Mutating a nanobody against a bacterial single-stranded DNA-binding protein

The target is a bacterial single-stranded DNA-binding protein, from a family that coats and protects exposed DNA strands. The site is a surface of β-strands and adjoining loops, where hydrophobic side chains lie among charged ones. The binder is a nanobody of 119 residues.

Target sequence: MNKVFLTGKVQGKPEVVYTPKGERIVMFPLWVEEGDFSIDVVFVDREGTPYPADTAKAGVMVGGSLARVPGKGRDALRLTAKKILWMEE

Starting nanobody: QVQLVESGGGLVQAGGSLRLSCAASGYTSSIKAMGWYRQAPGKERELVAGISIRFGLAYYADSVKGRFTISRDNAKNTVYLQMNSLKPEDTAVYYCAAILNGYDEYGYWGQGTQVTVSS

All structures and binding changes described here are a computational model's predictions, not experimental observations. Residues are numbered sequentially along each chain, without an antibody numbering scheme.

In the starting design, which is the first lead, CDR2 makes most of the contacts, lying across the target strands that carry Val17, Ile25, Met27 and Val42. Lys32 of CDR1 meets the target's Glu15 and Val16. From the framework, Leu47 and Ala61 rest against the target's Pro20, and Asp62 forms a salt bridge with its Lys21.

Round 1. Phe55→Leu, in CDR2, is predicted to weaken binding. The phenylalanine lies against the target's Glu15, Met27, Phe28, Pro29 and Asp40, whereas with leucine the model cannot place the nanobody reliably. Leucine is still hydrophobic, but it is smaller and lacks a flat face, so it probably cannot cover this broad patch.

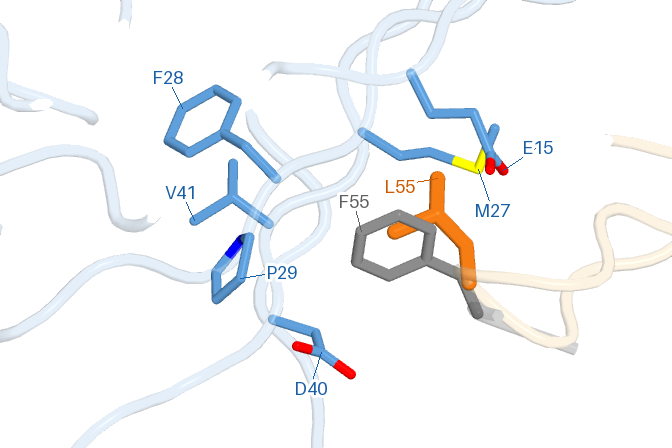
Phe55→Leu, with the variant laid onto the earlier pose near target Glu15, Met27, Phe28, Pro29 and Asp40, showing the old side chain in gray, the new one in orange and target residues in blue. Only one of the repeated predictions is pictured each time, with dashes for its possible hydrogen bonds; a bond that most other predictions lack is treated as absent in the text.

Round 2. With Ser52→Thr, also in CDR2, the nanobody is less likely to bind, by the model. The serine sits against the target's Met27, and the threonine variant has no dependable pose. Threonine keeps the hydroxyl and adds a methyl branch close to the backbone, which suggests there is little room to spare here.

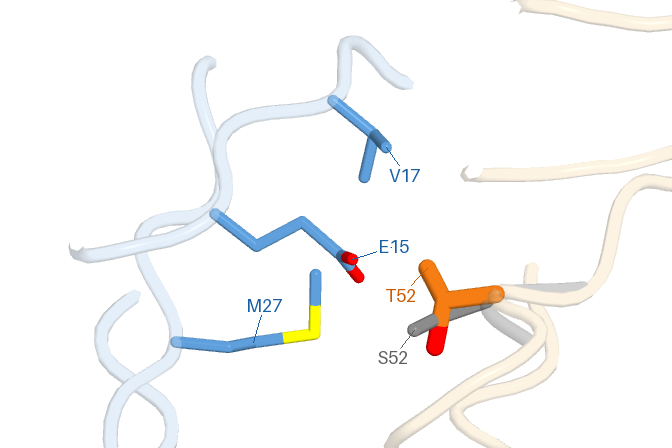
Ser52→Thr, with the variant laid onto the earlier pose beside target Glu15, Val17 and Met27.

Round 3. The CDR2 mutation Leu57→Tyr is predicted to bind worse than the current lead. Leucine contacts a hydrophobic cluster on the target, formed by Ile25, Met27 and Val42. Tyrosine could in principle suit such a surface, but this variant yields no trustworthy complex. The loop, as it stands, may not accommodate the longer, rigid side chain.

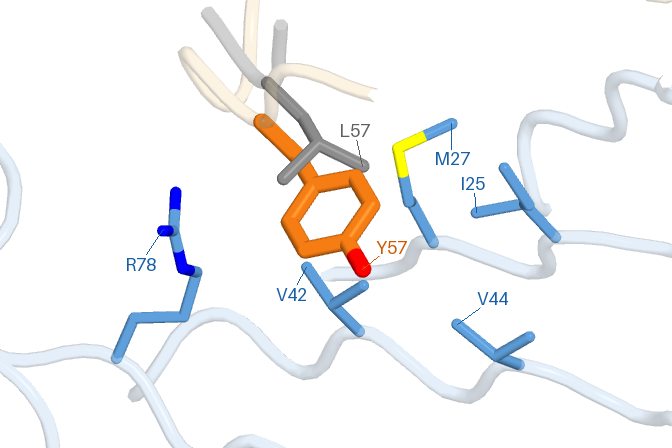
Leu57→Tyr, shown with target Ile25, Met27, Val42, Val44 and Arg78.

Round 4. The model expects Tyr59→Gln to weaken binding. This CDR2 tyrosine covers the target's Val17, Thr19 and Ile25, and with glutamine the docking becomes uncertain. A flexible polar amide is probably a poor substitute for a ring lying over largely nonpolar side chains.

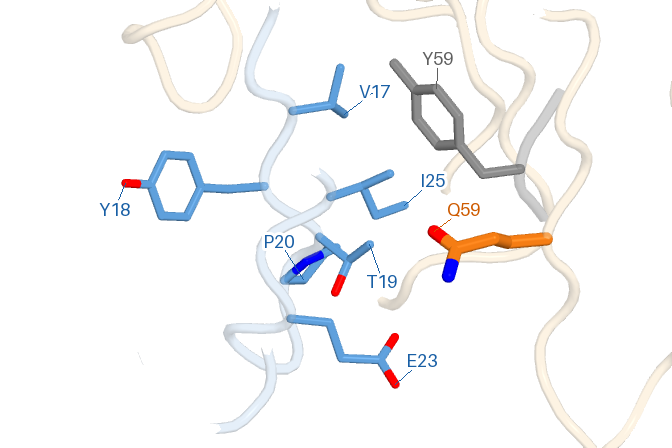
Tyr59→Gln, with target Val17, Tyr18, Thr19, Pro20 and Ile25 around it.

Round 5. Phe55→Ile makes the nanobody less likely to bind, by the model. No convincing arrangement replaces the ring's contacts with target Met27, Pro29 and their neighbours. Since both leucine and isoleucine fall short, hydrophobicity alone seems insufficient at position 55, and the size and flatness of the ring probably matter.

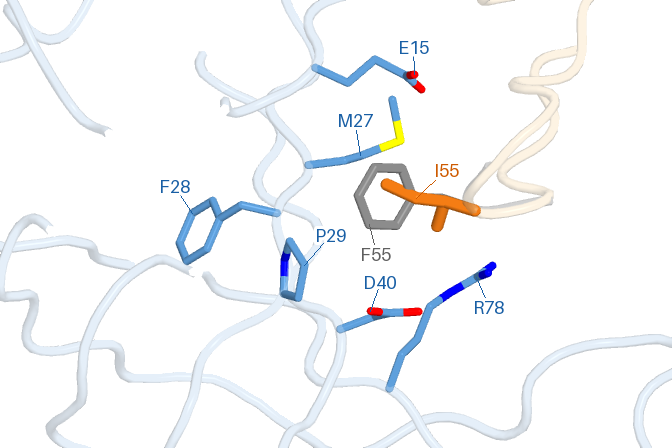
Phe55→Ile, with the variant superposed on the earlier pose near target Glu15, Met27, Phe28, Pro29 and Asp40.

Round 6. Tyr59→His is predicted to bind worse. Where tyrosine rests on the target's Val17, Thr19 and Ile25, histidine leaves the model unsure of the complex. It preserves an aromatic ring, but a smaller and more polar one, so I infer that this patch needs a substantial nonpolar face.

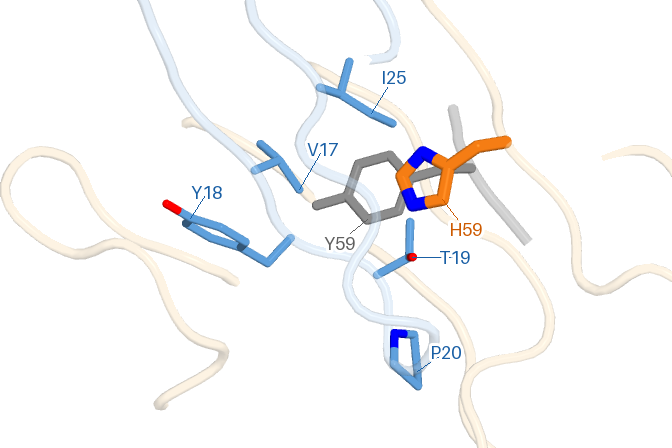
Tyr59→His, beside target Val17, Tyr18, Thr19, Pro20 and Ile25.

Round 7. In CDR1, Ala33→Ser weakens predicted binding. The alanine only grazes the target's Val17, yet the serine variant has no well-defined binding mode. So slight a contact does not really explain the result, although a hydroxyl may be costly to bury next to a valine.

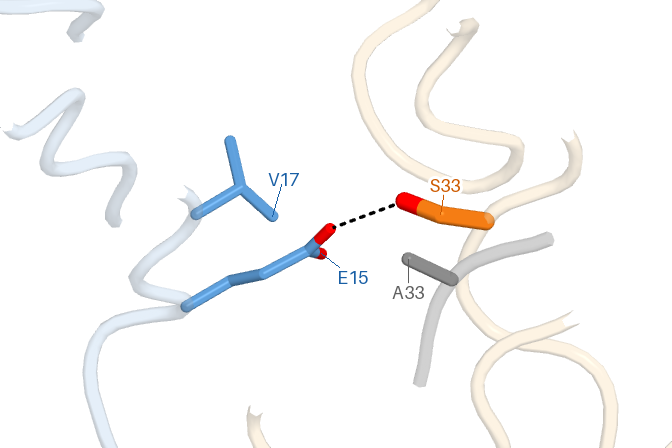
Ala33→Ser, near target Glu15 and Val17.

Round 8. By the model, a nanobody carrying Leu57→Asp is less likely to bind. The leucine's fit against target Ile25, Met27 and Val42 gives way to an uncertain placement. A short carboxylate would have to shed water to sit on this hydrophobic cluster, and the target's nearby Arg78 apparently does not compensate.

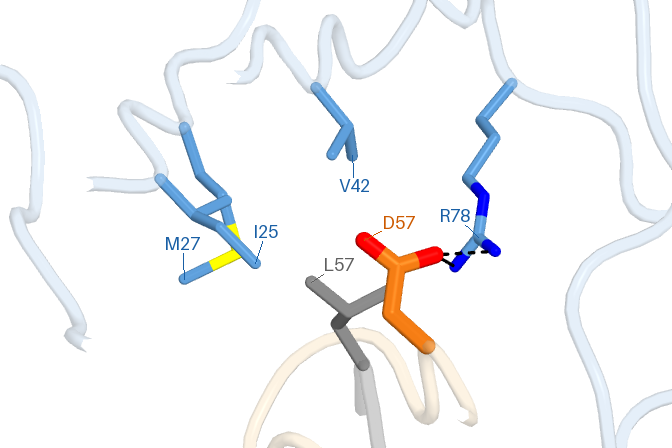
Leu57→Asp, shown with target Ile25, Met27, Val42 and Arg78.

Round 9. Leu57→Ser is predicted to weaken binding. The model again finds no reliable complex, this time without any added charge. Serine would leave the target's Ile25, Met27 and Val42 largely uncovered, which suggests that position 57 needs nonpolar bulk.

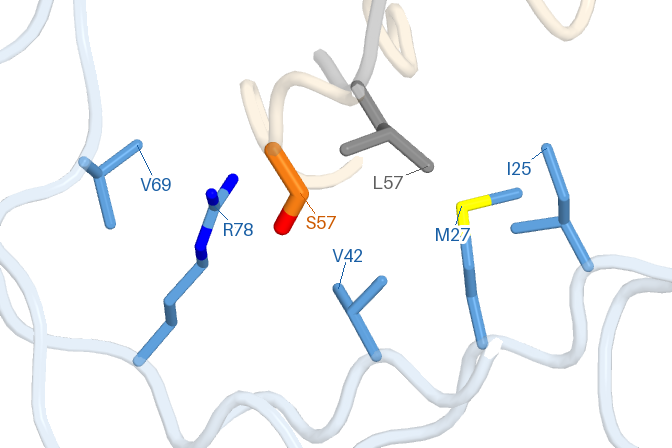
Leu57→Ser, among target Ile25, Met27, Val42, Val69 and Arg78.

Round 10. The double mutant Lys32→Ile/Ser52→Gly is predicted to bind worse. In the current lead, Lys32 lies along the target's Glu15 and hydrogen-bonds to the backbone of its Val16, while Ser52 touches its Met27. The variant cannot be positioned with confidence. Isoleucine has no side-chain donor, and glycine removes a small contact and may loosen CDR2, but the two effects cannot be separated.

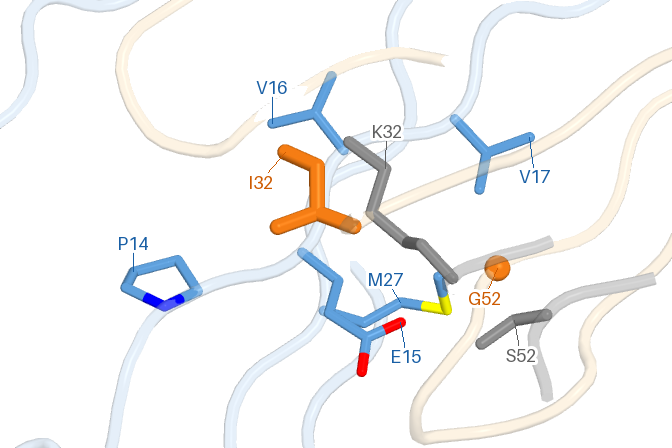
Lys32→Ile/Ser52→Gly, with target Pro14, Glu15, Val16, Val17 and Met27.

Round 11. For Ser52→Arg, the prediction is weaker binding. Arginine might be imagined reaching the target's Glu15, but no settled pose emerges. It would have to fit where the small serine meets the target's Met27, so crowding is a plausible cause, as with threonine. The starting design remains the current lead.

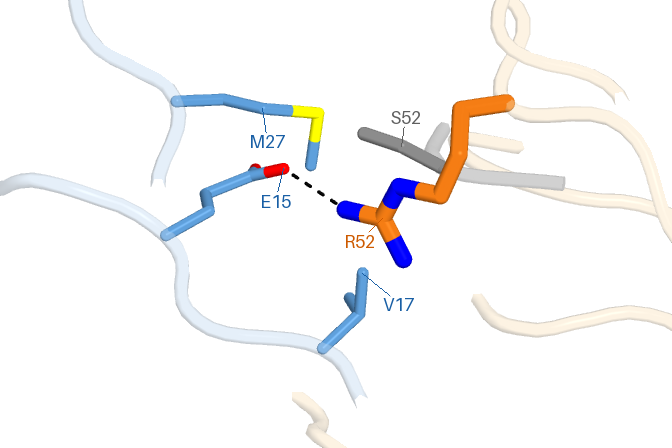
Ser52→Arg, beside target Glu15, Val17 and Met27.

Round 12. Gly56→Ile, in CDR2, is predicted to strengthen binding. The glycine only brushes the target's Arg78. Isoleucine reaches a target loop, contacting Val69 and Lys72, and its backbone now hydrogen-bonds to Arg78. The gain plausibly comes from filling unused space with a nonpolar side chain, and perhaps from making CDR2 less flexible. This variant becomes the current lead.

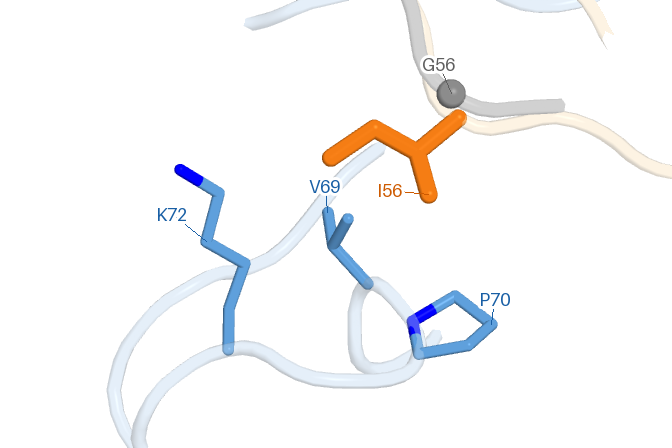
Gly56→Ile, facing target Val69, Pro70 and Lys72.

Round 13. Leu57→Tyr, now made alongside Ile56, is predicted to bind better than the current lead. Tyrosine keeps the leucine's contacts with target Ile25 and Val42, gives up Met27, and extends to Val44 and Arg78. Ile56 meanwhile loses touch with the target's Lys72. The ring suits a surface of aliphatic side chains bordered by an arginine, against which aromatic rings often lie well.

The same mutation weakened predicted binding in round 3, and the only difference in sequence is at position 56. Ile56 may hold the loop in a way that lets the tyrosine fit. Both mutations are carried forward.

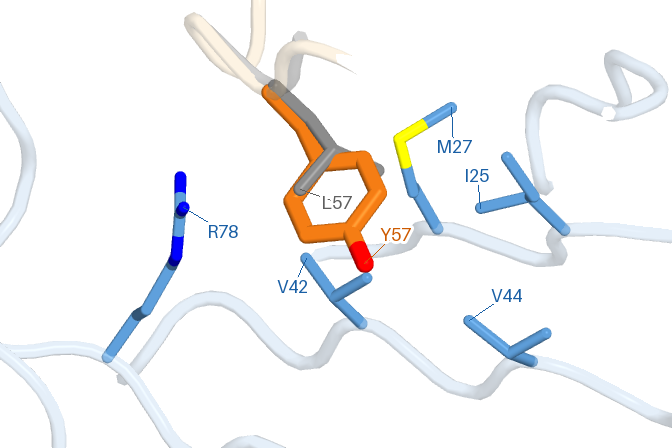
Leu57→Tyr in the Ile56 background, with target Ile25, Met27, Val42, Val44 and Arg78.

Round 14. With Tyr59→Val/Asp104→Tyr, the nanobody is far less likely to bind, by the model. In the current lead, Tyr59 spans the target's Val17, Tyr18, Thr19 and Ile25, while Asp104 of CDR3 makes only glancing contact with its Val16 and Tyr18. The double mutant has no credible pose. Losing the ring at 59 is the natural suspect given rounds 4 and 6, but Asp104→Tyr is not tested alone and may contribute. Neither is kept.

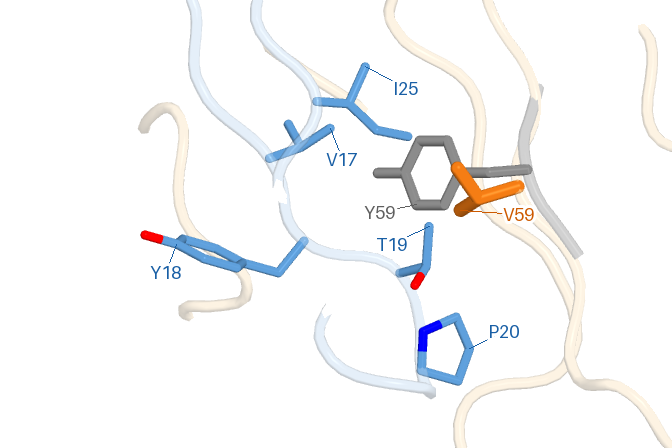
Tyr59→Val, shown with target Val17, Tyr18, Thr19, Pro20 and Ile25.

Round 15. The model predicts stronger binding for Ile56→Tyr/Asn101→Arg. Tyr56 retains the contact with target Val69 and the backbone hydrogen bond to Arg78, and it regains Lys72, whose long aliphatic stem is a reasonable partner for a ring. In CDR3, Asn101 has no persistent contact with the target, whereas the longer, positively charged Arg101 forms a salt bridge with its Glu15. Either change could explain the gain, and no variant separates them. The pair joins Tyr57 in the current lead.

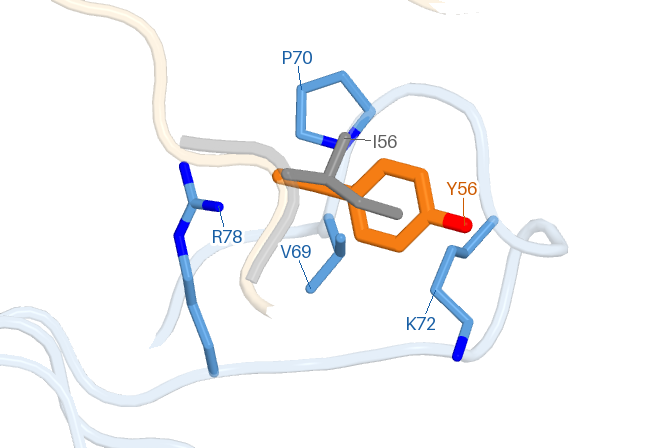
Ile56→Tyr, next to target Val69, Pro70, Lys72 and Arg78.

Round 16. Lys32→Met/Tyr57→Glu is predicted to weaken binding greatly. The model can no longer settle on a complex. Methionine has roughly the shape of Lys32, but lacks both its charge beside the target's Glu15 and an amino group to bond with the Val16 backbone. Glutamate replaces the ring covering target Ile25, Val42, Val44 and Arg78 with a carboxylate, recalling the aspartate of round 8. Both changes could be harmful, and their shares are unknown.

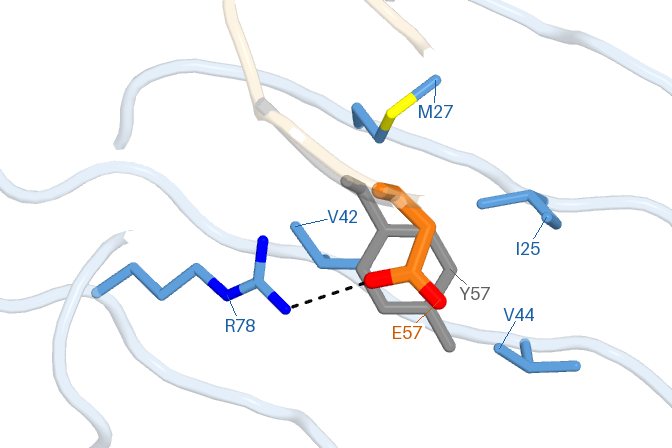
Tyr57→Glu, among target Ile25, Met27, Val42, Val44 and Arg78.

Round 17. Tyr59→Phe leaves predicted binding about the same. Phenylalanine keeps the contacts with target Val17, Thr19 and Ile25 and loses the one with Tyr18. Set beside glutamine and histidine, this suggests that the six-membered ring does the work and the hydroxyl adds little. The current lead keeps its tyrosine.

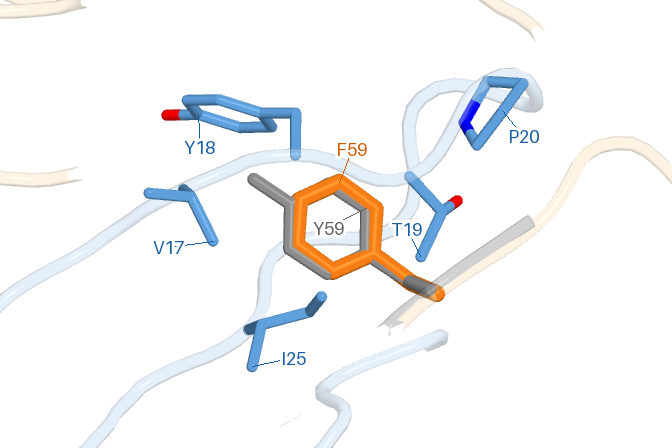
Tyr59→Phe, with target Val17, Tyr18, Thr19, Pro20 and Ile25.

The best design overall is the one from round 15, which differs from the start by Gly56→Tyr/Leu57→Tyr/Asn101→Arg. It is predicted to bind far better than the starting nanobody, although the model is only moderately confident of the interface.

Final nanobody: QVQLVESGGGLVQAGGSLRLSCAASGYTSSIKAMGWYRQAPGKERELVAGISIRFYYAYYADSVKGRFTISRDNAKNTVYLQMNSLKPEDTAVYYCAAILRGYDEYGYWGQGTQVTVSS

Some unchanged residues also interact differently in this complex. Arg54, which starts out against the target's Pro29, forms a salt bridge with its Asp40, and the backbone of Phe55 gains a hydrogen bond to its Arg78.

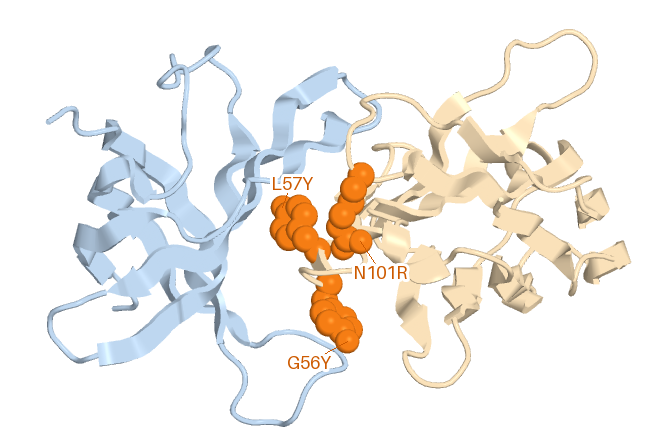
The whole final complex, with the target in pale blue, the nanobody in pale orange and the side chains that differ from the start as orange spheres.

For this target, the predictions favor a CDR2 that lays large, mostly aromatic side chains across the strands. They favor phenylalanine at nanobody position 55, over the target's Met27 and Pro29, and either tyrosine or phenylalanine at 59, over its Val17, Thr19 and Ile25. Position 56 does better with isoleucine or tyrosine reaching the target's Val69 loop. Position 57 needs nonpolar bulk against target Ile25 and Val42, with tyrosine preferred to leucine only once the glycine at 56 is replaced.

Around this core, the best model pairs opposite charges: nanobody Arg101 and Lys32 near target Glu15, nanobody Arg54 with target Asp40, and nanobody Asp62 with target Lys21. None of these is tested alone, so their individual worth is uncertain.

The predictions argue against aliphatic replacements for Phe55, small polar or acidic residues at 57, and smaller or more polar substitutes for the ring at 59. They also favor leaving Ser52 and Ala33 as they are, since even one added methyl or hydroxyl group there weakens modelled binding.